User: The target is the GUN4-like domain-containing protein from Crocosphaera watsonii, and the binder is a three-helix miniprotein.
Target sequence: MAIYNSEDDCIKLRELLMLGKLKEADQKTAQIILKLTNREKQGCLYQEHLVDLPCHQLKIINQIWYEASNGYFGFSVQKKLYQDLGGKHYYDPKIWCAFGEKVGWRKNDNWLSYTDLNFNLWAPQGHLPMLGMQFWGLRGWLTLLINRLNSCQI
Starting binder: VFFTEEFEEFLLTRDFTEEFLEKLNAFIEEGEELYEEKKGIYGDEELKEEVSDFVFINFKNYYEDNQ

The predicted pose of the binder on its target:
């Protein structure tokens, strides 16, 4: 099987962000990660894919989002917000709901649908990337992503 | 929630207080909710494995953090 090279897709991601096409940038980010994990057909990630996400490509994706948003968006921003809420290395439903409220994925005790997210620069810090709830195949995915970001020193 | 061989080995090779066992039960309950949320969307065998992995990795991380 040919090894996926994300360089061209990351160039496209930068272009979408420069044009302010935040929803398309979020969808491109999901596509890149699905390609990195050979999950494009399935459309979602599970535990084994999260714990092995390649550090180099995660750093690149995070830096693209972070720089284009002047520090408002990116996985590293989400990690800091999660940690500030007392996030642990394991799933906690109270912290998960608090994180959702903080980043604007949850409002009035309800999780927003993907189409109801704010794809603009006035969204809360850490609002993007989100990738969609169906992209994440298991409940504790944020915790696993944050654990992977830590091990990647992001 | 079924236990993989790895999960069973983890459980059999360690001592757990009642607090740890209560936490394991809490993760099992969350896993059962995950199964109900996702059934019909994913293949049943795949989903059962992912629910087992959810319980195992979260309980393992809890255990390691609270040594």
């Amino acid at each position: 099987m040919a090894i996926y090279n994300s360089e061209d897709d990351c160039i496209k991601l930068r272009e979408l962000l420069m044009l302010g096409k935040l929803k398309e940038a979020d969808q491109k980010t999901a596509q890149i990660i699905l390609k990195l994990t050979n999950r494009e057909k399935q459309g979602c990630l599970y535990q084994e894919h999260l714990v092995d996400l390649p550090c180099h490509q995660l750093k690149i994706i995070n830096q693209i989002w972070y720089e284009a948003s002047n520090g408002y968006f990116g996985f590293s921003v989400q990690k800091k917000l999660y940690q500030d809420l007392g996030g642990k290395h394991y799933y906690d439903p109270k912290i998960w709901c608090a994180f959702g409220e903080k980043v604007g994925w949850r409002k009035n005790d309800n999780w927003l649908s993907y189409t109801d997210l704010n794809f603009n620069l006035w969204a809360p810090q850490g609002h993007l990337p989100m990738l969609g709830m169906q992209f994440w195949g298991l409940r504790g995915w944020l915790t696993l992503l944050i654990n992977r970001l830590n091990s990647c020193q992001i | 929630v079924f236990f993989t061989e790895e999960f069973e080995e983890f459980l059999l090779t360690r001592d757990f207080t009642e607090e740890f066992l209560e936490k394991l039960n809490a993760f099992i309950e969350e896993g059962e909710e995950l199964y109900e949320e996702k059934k019909g969307i994913y293949g049943d065998e795949e989903l059962k494995e992912e629910v087992s992995d959810f319980v195992f990795i979260n309980f393992k991380n809890y255990y390691e953090d609270n040594q």
Structures and effects on binding are both estimated by computer modelling here, and no experiment has tested them. The first mutant carries p.Asn58Val, in the binder's third helix. How does it fare?

Advisor: It ranks far worse than the starting design in the prediction, so the start remains the current lead. There, the binder's Asn58 lies against the target's Tyr90 and Tyr91, and its side chain hydrogen-bonds to the backbone of Tyr91. The mutant's modelled placement is too uncertain to read contacts from. A likely reason is that valine has no polar group to replace that hydrogen bond.

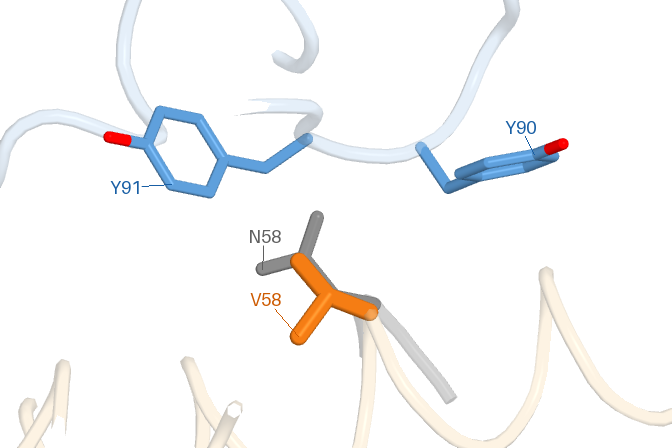
Close-up of p.Asn58Val beside the target's Tyr90 and Tyr91, with the old side chain in gray, the new one in orange and the target's residues in blue. Each close-up shows one of several predicted models, with close polar atoms joined by dashes; only those that persist from model to model count as bonds in the text.

User: What about a longer side chain at the same place, p.Asn58Met?

Advisor: Predicted affinity decreases by a large margin, and the current lead stays as it was. Again the model gives no dependable placement. Methionine is long enough to reach the target's tyrosines, but it is a poor stand-in for asparagine's polar amide, which probably matters here.

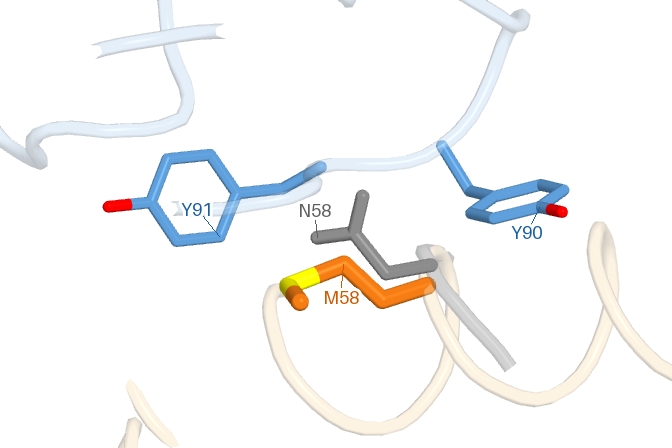
Close-up of p.Asn58Met, with the target's Tyr90 and Tyr91.

User: Further along the third helix, what does p.Tyr62Lys do?

Advisor: It scores far below the current lead, which is kept. In the lead, the binder's Tyr62 rests against the target's Tyr90. Lysine swaps an aromatic ring for a flexible charged chain, which may suit that tyrosine less well. The mutant's own contacts can't be trusted, because its modelled position is unsettled.

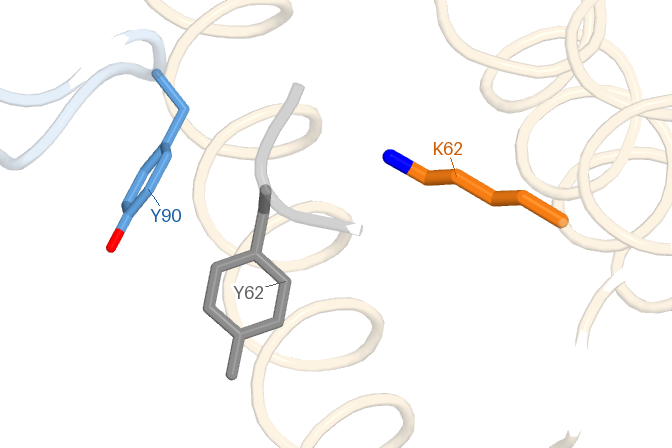
Close-up of p.Tyr62Lys, laid onto the earlier design's pose, with the target's Tyr90.

User: And p.Phe27His, in the second helix?

Advisor: It comes out far behind in the prediction, leaving the current lead in place. The binder's Phe27 also sits against the target's Tyr90. Histidine keeps a ring, but a smaller and more polar one, so the nonpolar contact is probably weakened. The model does not settle on a position for this mutant either.

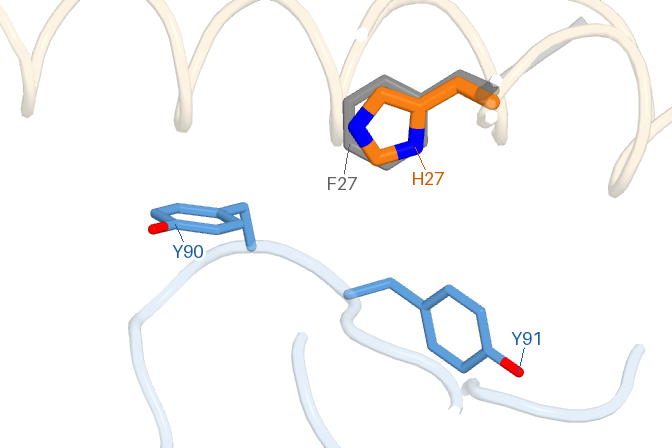
Close-up of p.Phe27His, with the target's Tyr90 and Tyr91.

User: The next mutant combines p.Glu37Gln in the second helix with p.Glu50Phe in the third. What happens?

Advisor: Predicted binding is greatly reduced, and the current lead is unchanged. In the lead, the binder's Glu37 forms a salt bridge with the target's Arg139, while Glu50 lies against the target's Tyr46. Each substitution removes a negative charge, which may be part of the problem, but the pair can't be separated here and the modelled placement is unreliable.

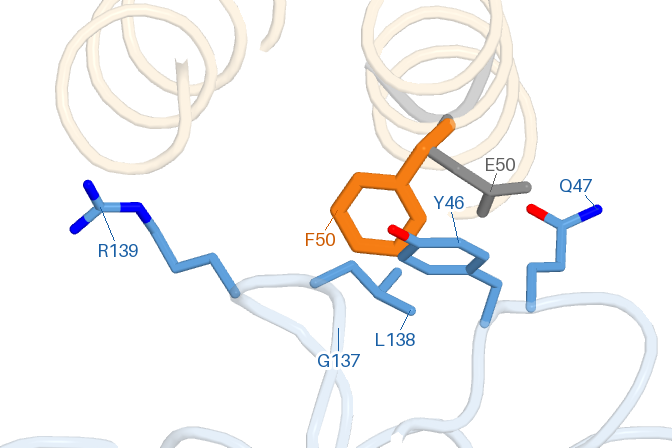
Close-up of p.Glu50Phe, laid onto the earlier design's pose, with the target's Tyr46, Gln47, Gly137, Leu138 and Arg139.

User: How does p.Phe54Ile, in the third helix, compare?

Advisor: It ranks far worse, so the lead keeps its phenylalanine. The binder's Phe54 covers the target's Tyr91, Arg139 and Gly140. Isoleucine is nonpolar too, but smaller and without a ring, so it probably fills this spot less well. No trustworthy contacts can be read for the mutant.

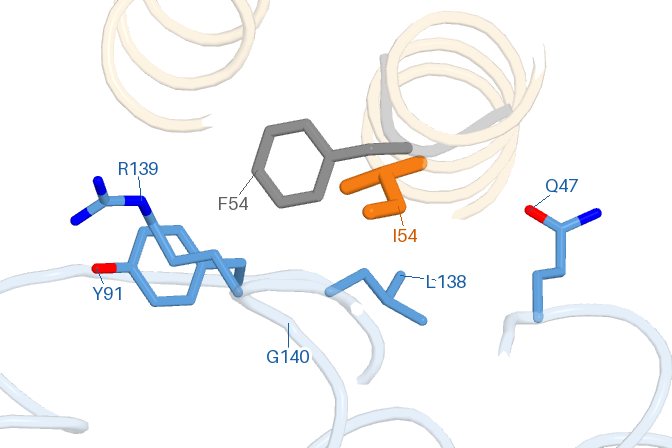
Close-up of p.Phe54Ile, laid onto the earlier design's pose, with the target's Gln47, Tyr91, Leu138, Arg139 and Gly140.

User: Does p.Phe54Tyr, which keeps the ring, behave differently?

Advisor: It ranks worse, though not by as much as isoleucine, and the current lead stands. Tyrosine differs from phenylalanine only by a hydroxyl group, so the added polarity may be unwelcome among the target's Tyr91, Arg139 and Gly140. The modelled pose is too doubtful to confirm that.

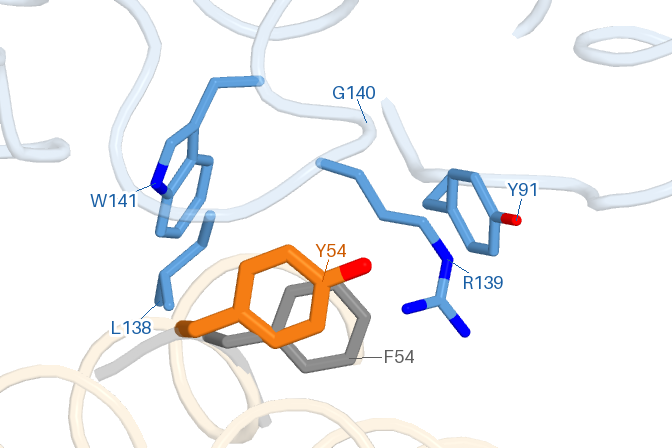
Close-up of p.Phe54Tyr, with the target's Tyr91, Leu138, Arg139, Gly140 and Trp141.

User: Now the loop between the second and third helices: p.Ile41Glu together with p.Tyr42Leu?

Advisor: This mutant scores far below the current lead, which carries on unaltered. In the lead, the binder's Ile41 has no lasting contact with the target, while Tyr42 rests on the target's Cys44. The mutant puts a charge at one position and removes a ring from the other. Either could be to blame, and its uncertain placement doesn't help to decide.

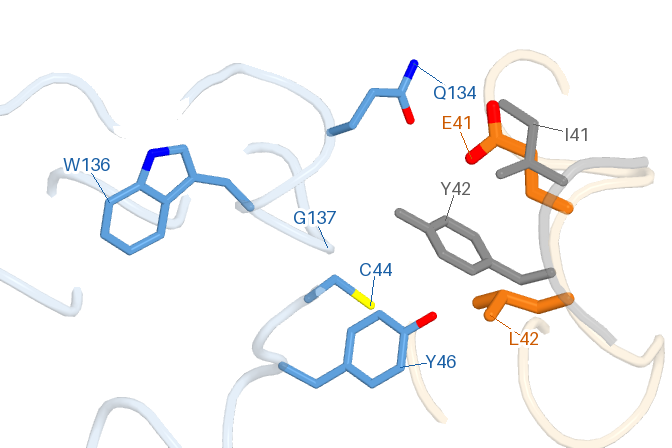
Close-up of p.Ile41Glu and p.Tyr42Leu, laid onto the earlier design's pose, with the target's Cys44, Tyr46, Gln134, Trp136 and Gly137.

User: And p.Ile41Leu by itself?

Advisor: Predicted binding is essentially unchanged, and the substitution is not carried forward. Neither isoleucine nor leucine touches the target steadily here. Trading one nonpolar side chain for another of the same size probably alters little.

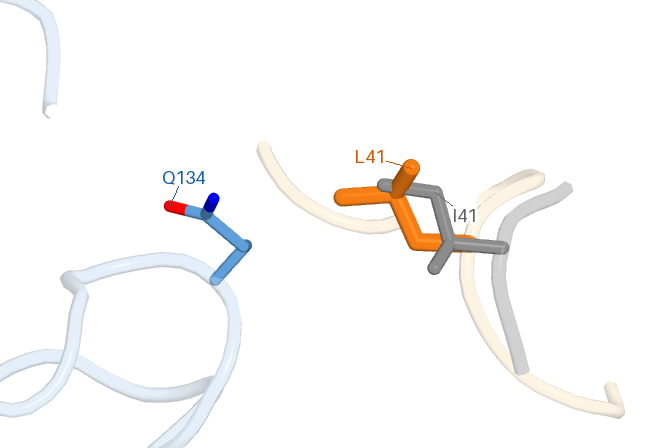
Close-up of p.Ile41Leu, with the target's Gln134.

User: Back in the third helix, what does p.Phe54Gln do?

Advisor: Predicted affinity decreases sharply, and the lead retains Phe54. Glutamine replaces a nonpolar ring with a polar amide, probably a poor exchange for the contact with the target's Tyr91, Arg139 and Gly140. Here too, the model offers no reliable placement.

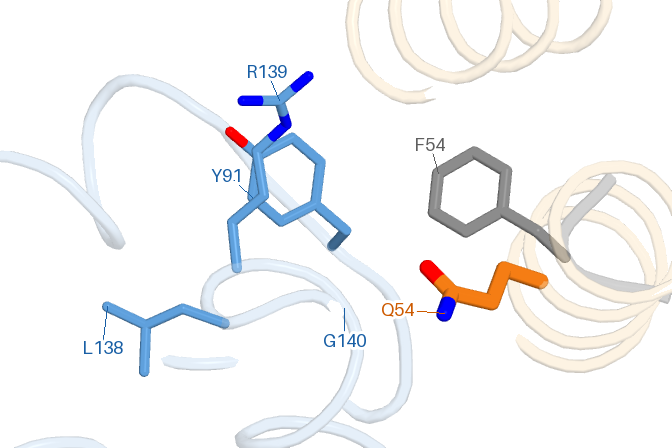
Close-up of p.Phe54Gln, with the target's Tyr91, Leu138, Arg139 and Gly140.

User: Next is p.Lys38Leu, near the end of the second helix. How does it rank?

Advisor: It ranks better and becomes the current lead, so Leu38 is carried forward. The old lysine only grazes the target's Gln134, Trp136 and Gly137. The new leucine settles against the target's Phe135 and Leu138, where a nonpolar side chain is likely the better match.

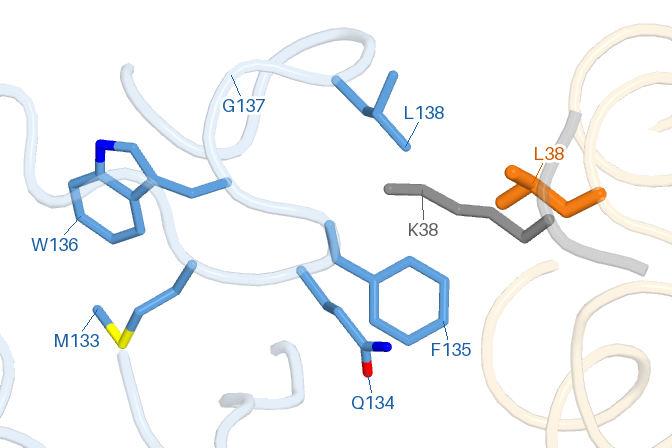
Close-up of p.Lys38Leu, with the target's Met133, Gln134, Phe135, Trp136, Gly137 and Leu138.

User: With Leu38 in place, what does p.Phe54Leu do?

Advisor: It comes out behind in the prediction, and the current lead keeps Phe54. The contact shifts from the target's Tyr91 and Arg139 to Leu138. Nearby, the binder's Asp53 now touches the target's Gln47, Ile57 moves from Gln47 to Leu144, and Glu50 loses its hydrogen bonding to Gln47. Leucine's lack of a ring may explain the lost contact with Tyr91.

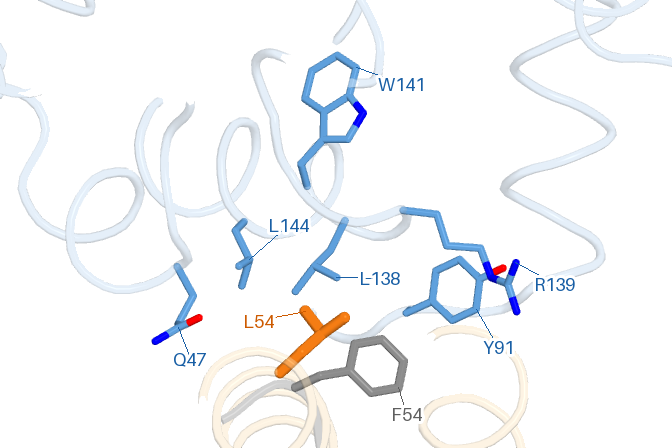
Close-up of p.Phe54Leu, with the target's Gln47, Tyr91, Leu138, Arg139, Trp141 and Leu144.

User: What about p.Glu37Lys, in the second helix?

Advisor: It ranks far worse, and Glu37 stays in the lead. That glutamate forms a salt bridge with the target's Arg139. Lysine reverses the charge, so attraction probably gives way to repulsion. The mutant's modelled position is not dependable enough to show where the lysine goes.

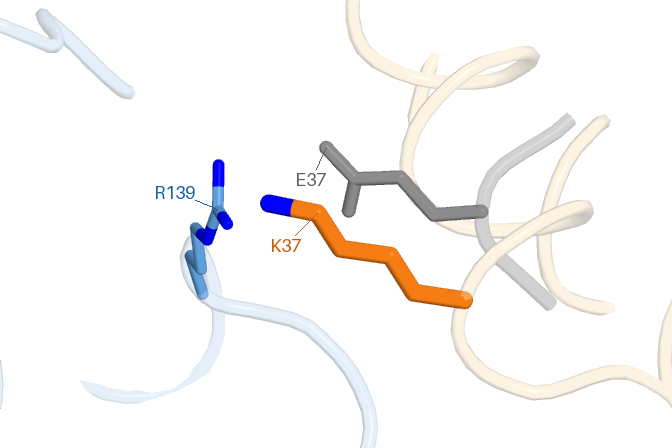
Close-up of p.Glu37Lys, with the target's Arg139.

User: And p.Asp53Tyr, in the third helix?

Advisor: Predicted binding is improved, and this mutant, with Leu38 and Tyr53, is the new current lead. The old aspartate sits near the target's Glu48, which is also negative. The tyrosine lies against the target's Gln47 instead, and the binder's Ile57 shifts from Gln47 to Leu144. Relief from the like charges is a plausible reason for the gain.

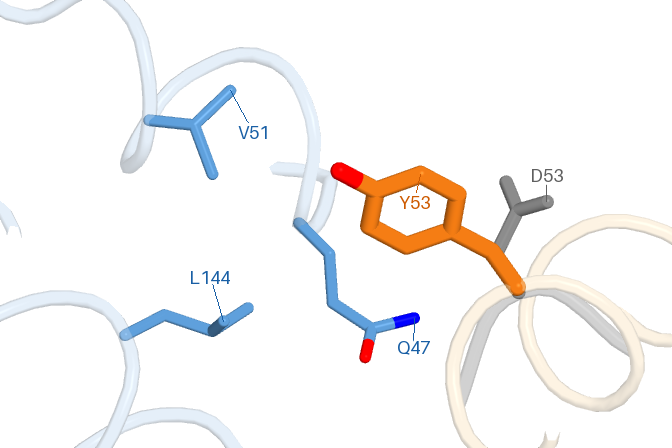
Close-up of p.Asp53Tyr, with the target's Gln47, Val51 and Leu144.

User: In the loop, how does p.Tyr42Leu do without a partner?

Advisor: It scores below the current lead, which keeps Tyr42. In this lead, neither the tyrosine nor the leucine holds a steady contact with the target, yet the whole binder is modelled in a different pose. The contacts don't explain why.

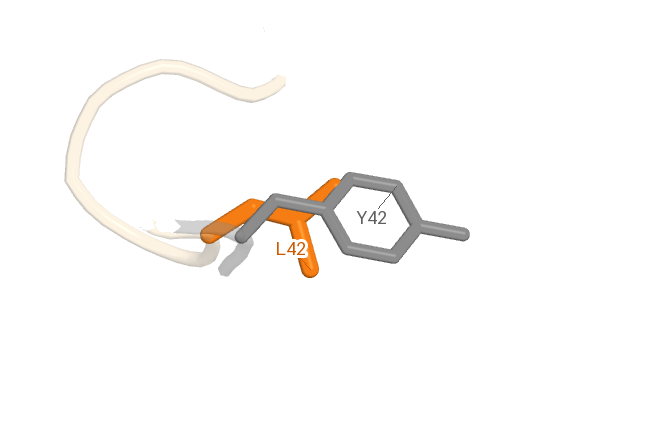
Close-up of p.Tyr42Leu, with the old binder laid onto the new pose and no target residue close enough to be drawn.

User: Does p.Phe54Trp, with its larger ring system, suit the third helix?

Advisor: It ranks worse, and Phe54 remains. Tryptophan keeps the contact with the target's Tyr91 and adds one with Gln47, but the binder's Asn58 no longer lies against Tyr91. The bulkier side chain may be crowding its neighbour.

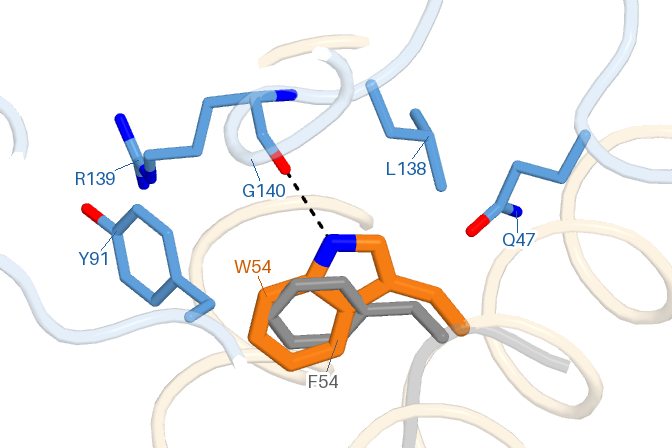
Close-up of p.Phe54Trp, with the target's Gln47, Tyr91, Leu138, Arg139 and Gly140.

User: In the second helix, what does p.Phe27Leu do?

Advisor: Predicted affinity decreases greatly, so Phe27 is kept. Leucine gives up the contact with the target's Tyr90 and only brushes Tyr91. Elsewhere, the binder's Glu30 gains a hydrogen bond to Tyr91, and Asn61 now touches Tyr90. These gains evidently don't compensate in the prediction, perhaps because Tyr90 favours an aromatic partner.

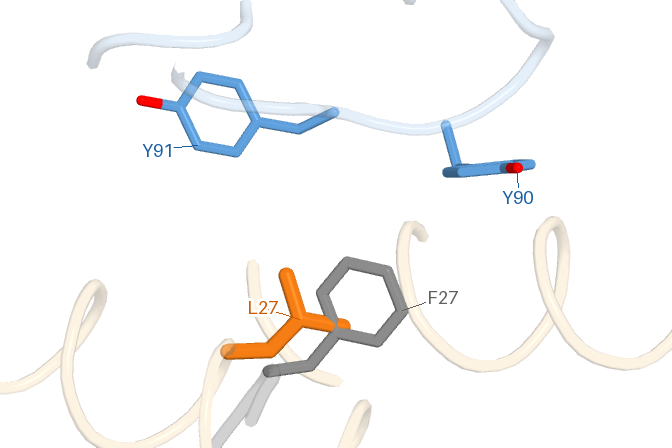
Close-up of p.Phe27Leu, with the target's Tyr90 and Tyr91.

User: Another double mutant pairs p.Leu34Ile in the second helix with p.Glu49Arg in the third. Where does it land?

Advisor: It comes out ahead, and both substitutions join the current lead. Residue 34 keeps its contact with the target's Leu138 and adds Arg139. Arg49 merely skims the target's Tyr46, where Glu49 had no steady contact, and the binder's Glu30 gains a hydrogen bond to Tyr91. The contacts can't show which substitution earns the improvement.

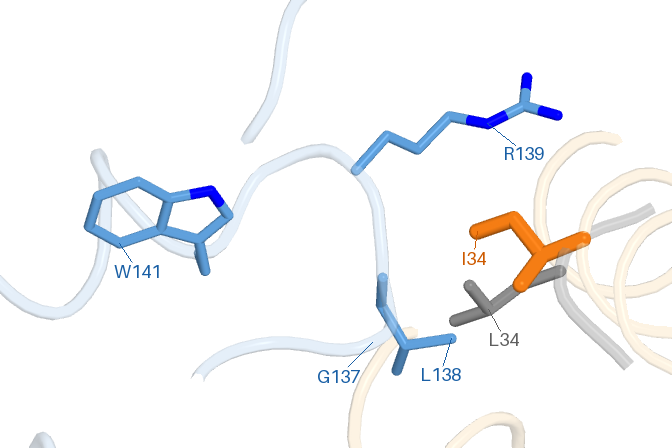
Close-up of p.Leu34Ile, with the target's Gly137, Leu138, Arg139 and Trp141.

User: And p.Leu38Ile combined with p.Asn58Tyr?

Advisor: This mutant ranks far worse, so the current lead keeps Leu38 and Asn58. Ile38 sits more firmly on the target's Gly137 and Leu138. Tyr58 still meets Tyr90 and Tyr91 and also reaches Gly140, Thr143 and Leu144, but its hydrogen bond goes to the backbone of Gly140 instead of Tyr91. The binder's Lys23 loses Tyr90, while Asn61 and Asp65 gain it. Losing the Tyr91 hydrogen bond may outweigh the added contacts, though the two substitutions aren't separated.

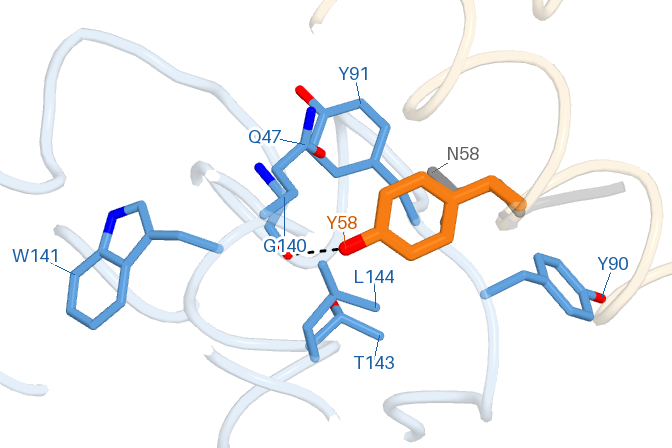
Close-up of p.Asn58Tyr, with the target's Gln47, Tyr90, Tyr91, Gly140, Trp141, Thr143 and Leu144.

User: Which design finishes as the best?

Advisor: The one carrying p.Leu34Ile, p.Lys38Leu, p.Glu49Arg and p.Asp53Tyr. It ranks far better than the starting design in the prediction, with a confidently modelled interface.
Best design: VFFTEEFEEFLLTRDFTEEFLEKLNAFIEEGEEIYEELKGIYGDEELKREVSYFVFINFKNYYEDNQ

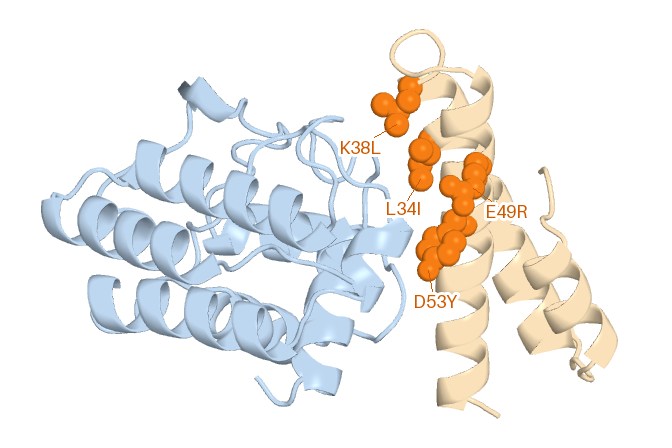
The whole final complex, with the target in pale blue, the binder in pale orange and the side chains that differ from the start as orange spheres.

User: So what does this target want from a binder?

Advisor: The predictions favour two helices, the binder's second and third, gripping the target's Tyr90, Tyr91 and Arg139.

Around Tyr90 and Tyr91, they favour Phe27, Phe54, Asn58 and Tyr62. Histidine or leucine at 27 is predicted to cost a lot. At 54, every replacement ranks lower: tyrosine, leucine and tryptophan less severely than isoleucine or glutamine. Position 58 seems to need a side chain that hydrogen-bonds to Tyr91's backbone, since greasy replacements fail in the prediction and tyrosine does too, though only alongside p.Leu38Ile. At 62, the ring is preferred to lysine.

Facing Arg139, acidic side chains fit. Glu30, Glu33 and Glu37 all form salt bridges with it in the final model, and a positive charge at 37 is best avoided. The first two are untested by substitution.

Near Leu138, a nonpolar side chain at 38 is favoured over lysine. Isoleucine at 34 is compatible with a better rank, but its share can't be told from that of Arg49. Beside Glu48, tyrosine at 53 is preferred to another negative charge.

In the loop, Ile41 tolerates leucine, while Tyr42 is better kept, for reasons the contacts leave open. At the edges, Glu46 and Glu50 meet Tyr46, Glu50 also hydrogen-bonds with Gln47, and Asn61 and Asp65 hydrogen-bond with His89. These look worth keeping, but no substitution tests any of them alone.